Interviewer: A lone histidine sits among the charged and hydrophobic side chains of a helical site on our target, a cell surface protein from Chromobacteriaceae.

The target reads: MKYTLIALACLVSLPAAAGNATNPDVKKFVDAADLCEHFLGEIGGPGSAKEQKQLVNKANRYCDVAKRQFKKVDAKYKTDKEVQTILDDYRDELED

The starting antibody Fv reads: VH: EVTLKESGPALVKPTQTLTLTCTFSGFSLDTSEVGVGWIRQPPGKALEWLANILSNDMKLYNPSLKNRLTISKDTSKNQVVLTMTNMDPVDTATYYCARLLFMIFDVWGQGTMVTVSS VL: DIQMTQSPSSLSASVGDRVTITCLASEDIYNNLAWYQQKPGKAPKLLIYAADSLESGVPSRFSGSGSGTDYTLTISSLQPEDFATYYCQQYDPPYLTFGGGTKVEIK

Predicted complex (target, then binder):
Amino acid sequence: MKYTLIALACLVSLPAAAGNATNPDVKKFVDAADLCEHFLGEIGGPGSAKEQKQLVNKANRYCDVAKRQFKKVDAKYKTDKEVQTILDDYRDELED
Amino acid sequence: EVTLKESGPALVKPTQTLTLTCTFSGFSLDTSEVGVGWIRQPPGKALEWLANILSNDMKLYNPSLKNRLTISKDTSKNQVVLTMTNMDPVDTATYYCARLLFMIFDVWGQGTMVTVSS
Amino acid sequence: DIQMTQSPSSLSASVGDRVTITCLASEDIYNNLAWYQQKPGKAPKLLIYAADSLESGVPSRFSGSGSGTDYTLTISSLQPEDFATYYCQQYDPPYLTFGGGTKVEIK
């Protein structure tokens, strides 16, 4: 239930550029975004409807963290082209 | 029954690389919420988180340790390995591995003491 | 990086006393807080997660509370086996930070 967005995000945001961020704030954001993708990747697997709902709720908590950090990094590095290029890979999914 | 046990050298010289192995049983690294983490504690001091590895091989490191850490897993052996470079006497500590559920440590190993001295 | 300030660093109390330990986070951690108990020579043991959820098998005299940046562990009636050092841990993703610890000693 979110399968198409997860697959598209993972392919677009892969990975070498995101993993090589130099600013500590940007590295923190990338790690949070990767956690969001990690927990989203398990949704739609085996398990009861109740187990899947709990997994979705927990995954959404990690993705909310990534969205908060996106906002902070986007604002702080508004004029930094290298950082904006990294963020652009996530903007469709994490910018509210 | 979930257990974890740390193994590695008790004594390391300054500048050497420390390699620690966590051998675990009673669980598998096969669901997204499960991982293994490493924590250390210098004698008489507070706990310090080092690194986590998750089931999909995602790795997280304490940013204050400036790329000194490498974590890896061998799922066929139920093992997680931590490598820490450029050891210094201030790194003298008890090193723990623990099962990670989401981001909390619910089962801990007994710890192994590593002394760094010249 | 989120810093955790734990207070007091030590305290002395009598059996039966109510004990309160606090942790302050440098920024909101959204109730992503755990508490651990560590007895001398032993590994830490998880007591509480999500600020106020009691881990299975932990006595009900332990409770957690708080939100935002301010979190509290309470032992409602201190027992002899509660003589230990207590640590908070924030886990607002992606990194983890422990507090400095509170050593609880019996008077």

How do they meet?

Designer: Every structure and binding outcome here is computed, not measured. H: and L: mark the antibody's heavy and light chains, target residues have no prefix, and numbering is sequential along each chain. The heavy loops gather around that histidine, His38, and nearby Leu35 and Phe39. The light loops cover Lys28, Asp31, Arg61 and Arg68. Each trial is compared with the baseline, the best design so far.

Interviewer: Does the H:Leu54Lys + L:Tyr95Leu variant bind less well than the baseline?

Designer: Yes, far less well in the prediction. H:Leu54 in CDR-H2 rests against His38, while L:Tyr95 in CDR-L3 lies against Lys28 and hydrogen-bonds to Asp31. The variant has no reliable placement. Adding charge beside the histidine or removing the tyrosine hydroxyl could each hurt, but this trial cannot separate them.

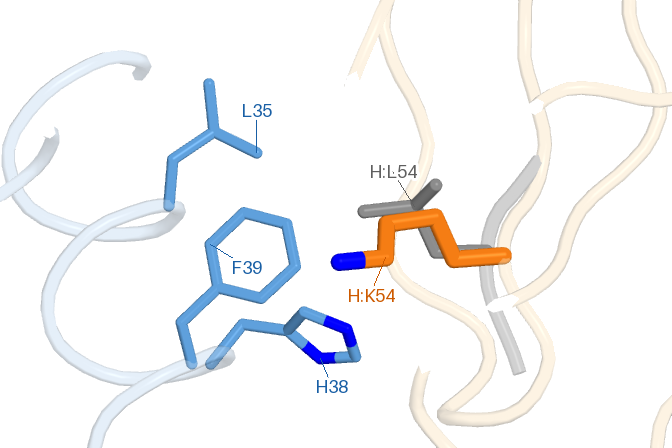
H:Leu54Lys overlaid on the baseline pose, with the old side chain gray, the new one orange, and target Leu35, His38 and Phe39 blue. These views use one predicted model apiece and draw its polar contacts as dashes; some don't hold up in repeat predictions, and the text doesn't count them.

Interviewer: Which direction does affinity move with L:Tyr95Arg?

Designer: Downward, as modelled. Arginine could in principle pair with Asp31, but no convincing arrangement emerges. It may be a poor substitute for a ring that lies against positively charged Lys28.

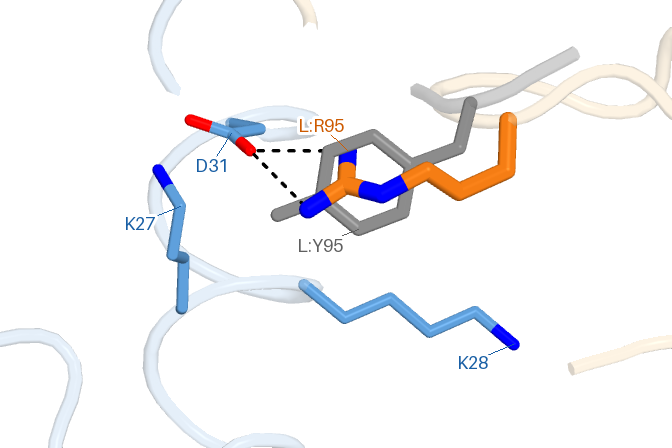
L:Tyr95Arg beside target Lys27, Lys28 and Asp31.

Interviewer: How would L:Asn32Arg change the interaction?

Designer: It is predicted to weaken it. The neutral asparagine in CDR-L1 hydrogen-bonds to Arg61. Arginine instead puts positive charge near both Arg61 and Arg68, so repulsion is the likely cost.

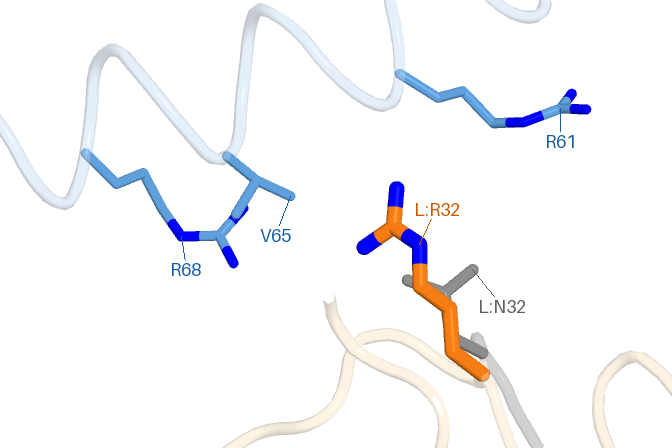
L:Asn32Arg with target Arg61, Val65 and Arg68.

Interviewer: If we make H:Ser32Gly, do we lose affinity?

Designer: No, predicted affinity is about the same. This CDR-H1 serine touches His38, Phe39 and Glu42, with a backbone hydrogen bond to His38. Glycine only grazes His38 and Glu42, but neighbouring H:Glu33 gains a salt bridge to Lys58, which may compensate. The baseline keeps serine.

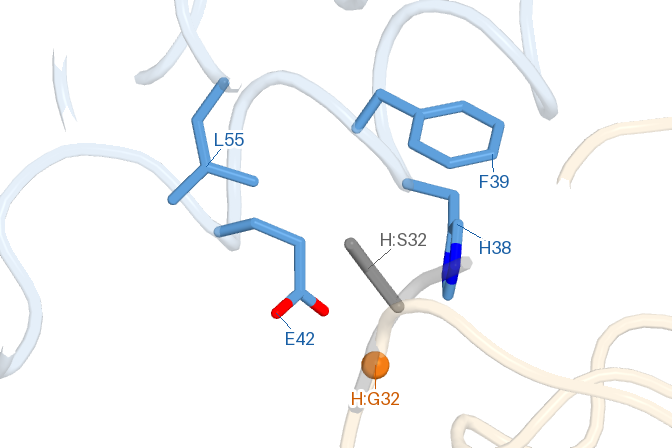
H:Ser32Gly near target His38, Phe39 and Glu42.

Interviewer: Does L:Asp92Trp bind less well than the baseline?

Designer: Yes, it is expected to. The CDR-L3 aspartate forms a salt bridge with Arg68, which a bulky, neutral tryptophan cannot replace. That probably matters, though the variant's position is too uncertain to describe.

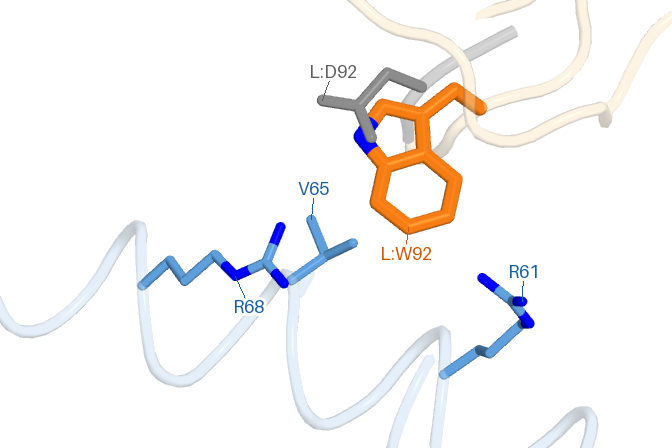
L:Asp92Trp beside target Arg61, Val65 and Arg68.

Interviewer: Which way does affinity go with L:Pro94Arg?

Designer: Sharply downward in the prediction. This CDR-L3 proline nestles against Lys28, Asp31 and Ala32. With arginine there is no dependable pose. I suspect a long, charged side chain fits poorly so close to the helix, and the loop may also miss proline's rigidity.

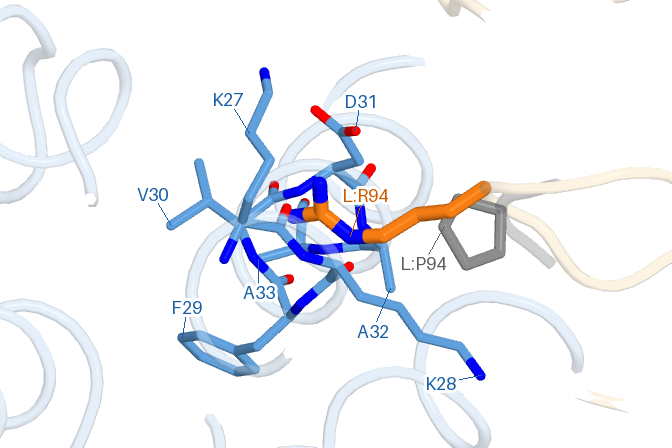
L:Pro94Arg overlaid on the baseline pose near target Lys28, Asp31 and Ala32.

Interviewer: What would L:Pro94Trp do to the interaction?

Designer: It would greatly weaken the modelled interaction, again leaving no trustworthy pose. Tryptophan is uncharged, so charge alone cannot explain both results. Excess size or the loss of proline's backbone constraint would fit both.

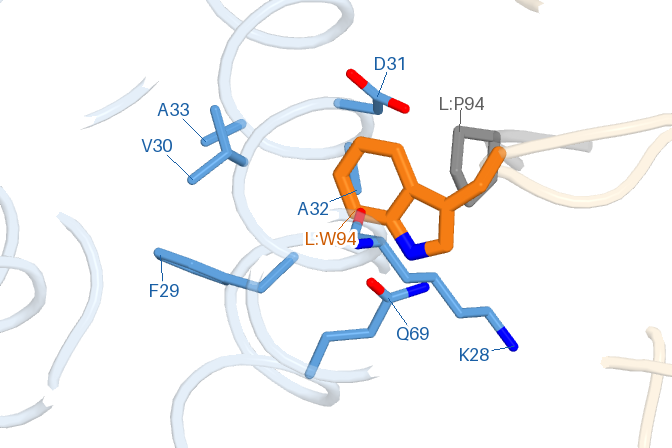
L:Pro94Trp overlaid on the baseline pose near target Lys28, Asp31, Ala32 and Gln69.

Interviewer: Does H:Glu33Leu cost us affinity?

Designer: No, we get a large predicted gain. The CDR-H1 glutamate only brushes Phe39, whereas leucine settles against Glu42 and Leu55. In CDR-H3, H:Phe102 now reaches Leu55 and H:Met103 reaches Phe39, while H:Ser32 trades its His38 and Phe39 contacts for a hydrogen bond to Glu42. Removing a negative charge near Glu42 plausibly lets these loops sit better, and the hydrophobic contact may help. This becomes the baseline.

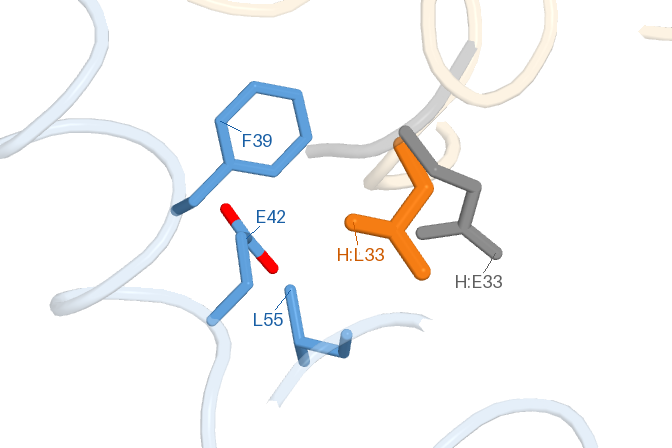
H:Glu33Leu, with the old binder overlaid on the new pose, near target Phe39, Glu42 and Leu55.

Interviewer: Does H:Phe102Trp + L:Tyr95Lys bind less well than that baseline?

Designer: Yes, computed binding is far poorer. H:Phe102 lies against Leu55 and Lys58, with a backbone hydrogen bond to the latter, and L:Tyr95 bonds to Asp31. The variant alters both aromatic contacts and cannot be placed reliably, so I cannot apportion the loss.

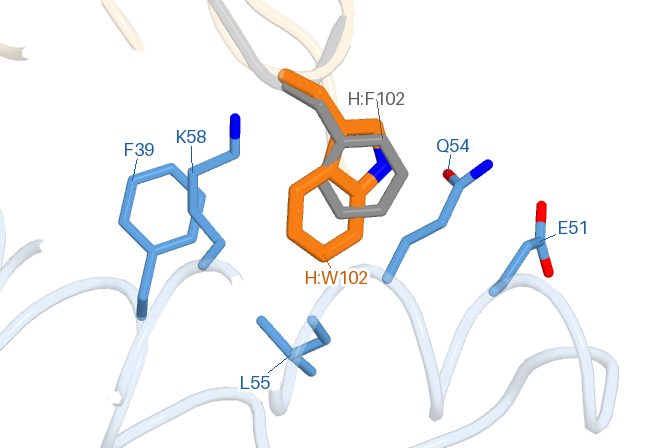
H:Phe102Trp overlaid on the baseline pose near target Phe39, Leu55 and Lys58.

Interviewer: In which direction does H:Met58Leu move affinity?

Designer: Upward, by prediction. The CDR-H2 methionine touches Asp31, Asp34 and Leu35, and leucine keeps only Asp34 and Leu35. The contacts alone don't explain the gain, though a shorter, less flexible hydrophobic side chain may settle against Leu35 more easily. Leucine joins the baseline.

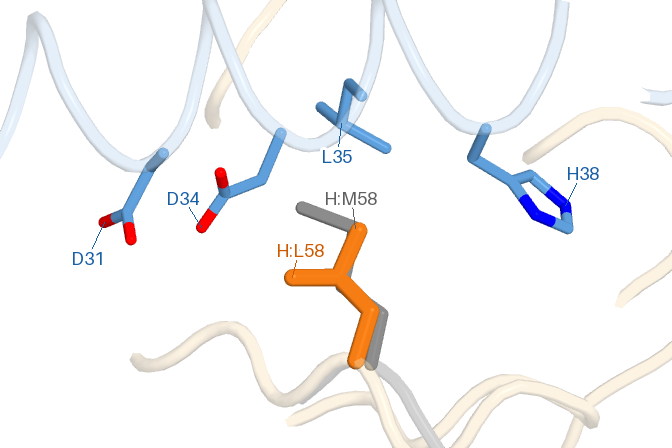
H:Met58Leu with target Asp31, Asp34, Leu35 and His38.

Interviewer: How would L:Tyr91Trp affect the interaction?

Designer: It is expected to weaken it severely. This CDR-L3 position keeps its backbone hydrogen bond to Tyr62, and tryptophan adds packing against Lys58 and Tyr62. Nothing there accounts for the loss, and more contact need not mean a better fit.

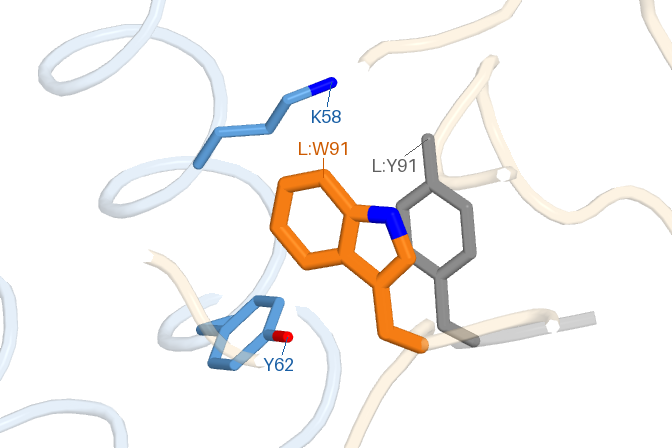
L:Tyr91Trp beside target Lys58 and Tyr62.

Interviewer: If we make H:Leu58Phe, do we lose affinity?

Designer: Yes, predicted affinity falls. Phenylalanine keeps Asp34 and Leu35 and reaches Asp31, as methionine does. Elsewhere, H:Leu33 loses Phe39, while H:Ser32 gains packing against Glu42 and H:Phe102 against Gln54. The ring may nudge the heavy loops, and the compact leucine seems to suit this spot better than either longer residue.

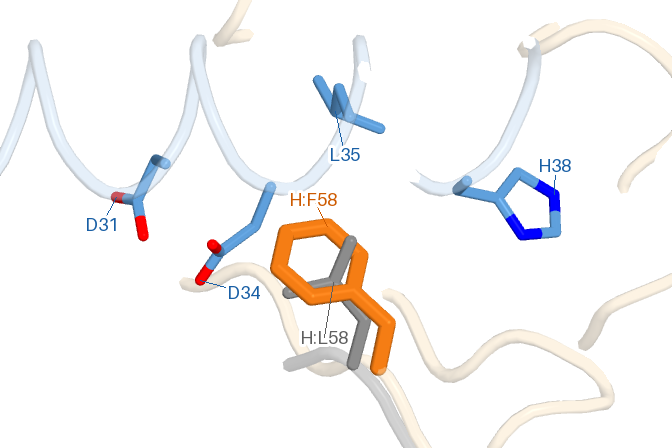
H:Leu58Phe with target Asp31, Asp34, Leu35 and His38.

Interviewer: Is H:Asn56Asp + H:Leu101Tyr a weaker binder than the baseline?

Designer: No, it is predicted to bind better. In CDR-H2, aspartate preserves asparagine's packing and hydrogen bond with His38, although its charge sits near Glu42. In CDR-H3, leucine has no consistent target contact, whereas tyrosine hydrogen-bonds to Glu51. H:Leu33 also trades Phe39 for Glu51, H:Leu58 reaches His38, and H:Phe102 reaches Gln54. The new hydrogen bond is an attractive explanation, but neither change is tested alone. Both enter the baseline.

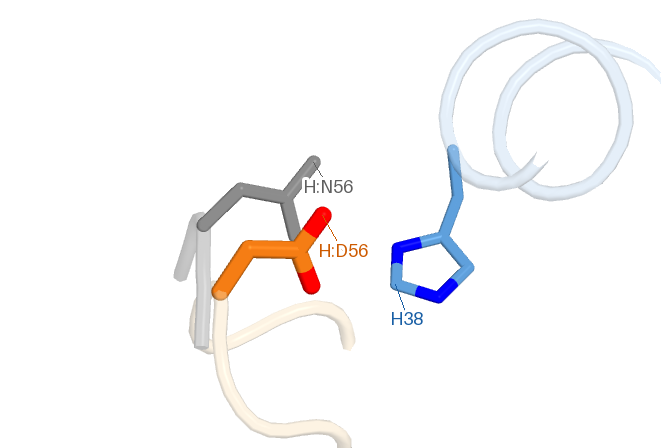
H:Asn56Asp beside target His38.

Interviewer: Where does affinity go with L:Asp92Pro?

Designer: Down, in the model. In this baseline the aspartate's salt bridge is with Arg61, and proline makes no lasting contact. Together with the tryptophan result, that suggests this arginine-rich patch favors an acidic partner.

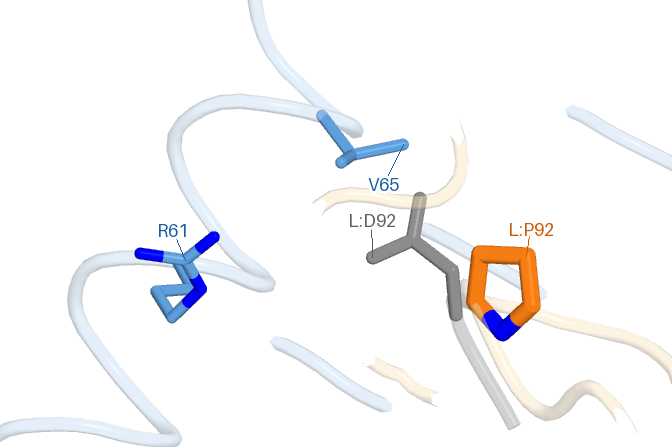
L:Asp92Pro near target Arg61 and Val65.

Interviewer: How would H:Tyr101Arg change the interaction?

Designer: It likely wouldn't, according to the prediction. A salt bridge to Glu51 replaces the hydrogen bond, while H:Leu33 loses its contact with that glutamate. Either way of engaging Glu51 appears acceptable, and tyrosine stays.

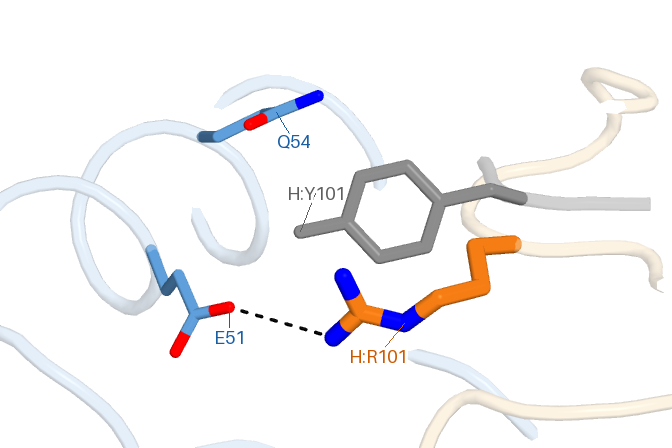
H:Tyr101Arg with target Glu51 and Gln54.

Interviewer: Do we give up affinity with H:Leu33Gly + H:Phe102His?

Designer: No, modelled affinity roughly holds. Glycine loses leucine's packing against Glu42, Glu51 and Leu55 but makes a backbone hydrogen bond to Glu42. Histidine keeps phenylalanine's contacts with Phe39, Leu55 and Lys58, including the backbone bond, and loses Glu51 and Gln54. This hints that the H:Glu33Leu gain owes much to removing glutamate, although paired changes can mask each other. The baseline stands.

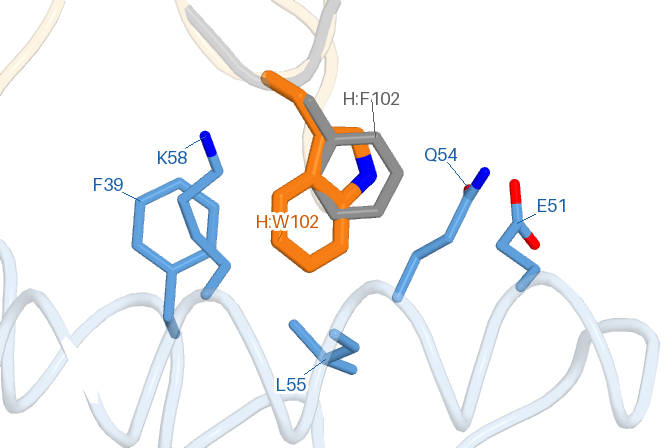
H:Phe102Trp overlaid on the baseline pose near target Phe39, Leu55 and Lys58.

Interviewer: One trial belongs just before that pair, on the same baseline: H:Phe102Trp + L:Pro94Glu. Does it bind less well?

Designer: Yes, far less well by prediction, and no credible pose emerges. It enlarges the ring lying among Phe39, Glu51, Gln54, Leu55 and Lys58, and replaces the proline beside Asp31 with an acid. Other replacements of that proline fare badly alone, so the tryptophan's own effect remains unknown. Compare H:Leu33Gly + H:Phe102His, which leaves the proline intact.

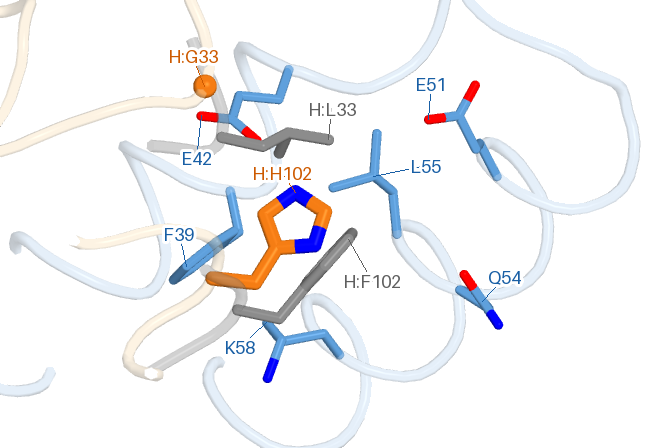
H:Leu33Gly + H:Phe102His with target Phe39, Glu42, Leu55 and Lys58.

Interviewer: Which direction does affinity move with H:Leu60Arg?

Designer: Downward, as computed. This CDR-H2 leucine rests against Asp31 and Leu35. Arginine keeps both contacts and adds a salt bridge to Asp31 and a hydrogen bond to its backbone, so the contacts don't explain the loss. Partly burying a charge beside Leu35 may cost more than those bonds return.

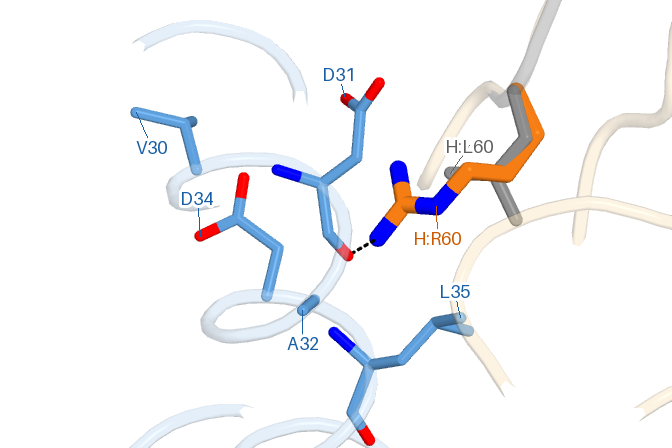
H:Leu60Arg near target Asp31, Asp34 and Leu35.

Interviewer: Which design comes out best overall?

Designer: The one carrying H:Glu33Leu + H:Asn56Asp + H:Met58Leu + H:Leu101Tyr. It is predicted to bind far better than the start, with a confidently modelled interface.

Its sequence is: VH: EVTLKESGPALVKPTQTLTLTCTFSGFSLDTSLVGVGWIRQPPGKALEWLANILSDDLKLYNPSLKNRLTISKDTSKNQVVLTMTNMDPVDTATYYCARLYFMIFDVWGQGTMVTVSS VL: DIQMTQSPSSLSASVGDRVTITCLASEDIYNNLAWYQQKPGKAPKLLIYAADSLESGVPSRFSGSGSGTDYTLTISSLQPEDFATYYCQQYDPPYLTFGGGTKVEIK

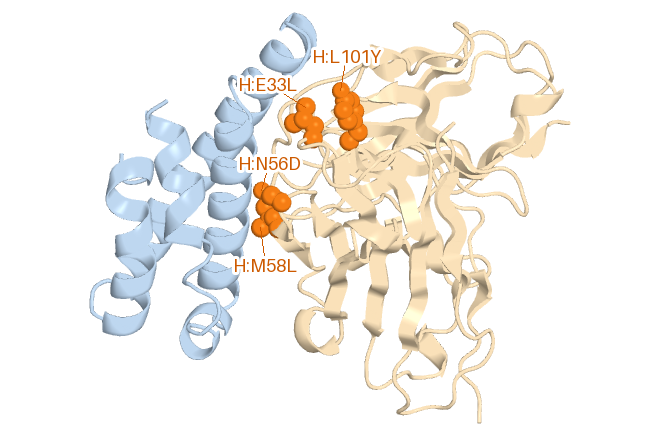
The final complex, with the target pale blue, the binder pale orange, and side chains that differ from the start as orange spheres.

Interviewer: What does this target want from a binder?

Designer: The predictions favor hydrophobic coverage of Leu35, Phe39 and Leu55, supplied by H:Leu58, H:Leu60, H:Phe102 and H:Met103. They favor an uncharged residue at H:33, near Glu42. Glycine there is tolerated together with histidine at H:102. Tyrosine or arginine at H:101 can engage Glu51, in designs where H:Asp56 bonds to His38.

On the light chain, they favor the starting residues: L:Tyr91 by Tyr62, acidic L:Asp92 facing the arginines, compact L:Pro94 against the helix, and L:Tyr95 bonding to Asp31. They argue against arginine at L:32, L:95 or H:60, larger rings at H:58 or L:91, and bulky or charged replacements for L:Pro94, even where a change appears to add contacts.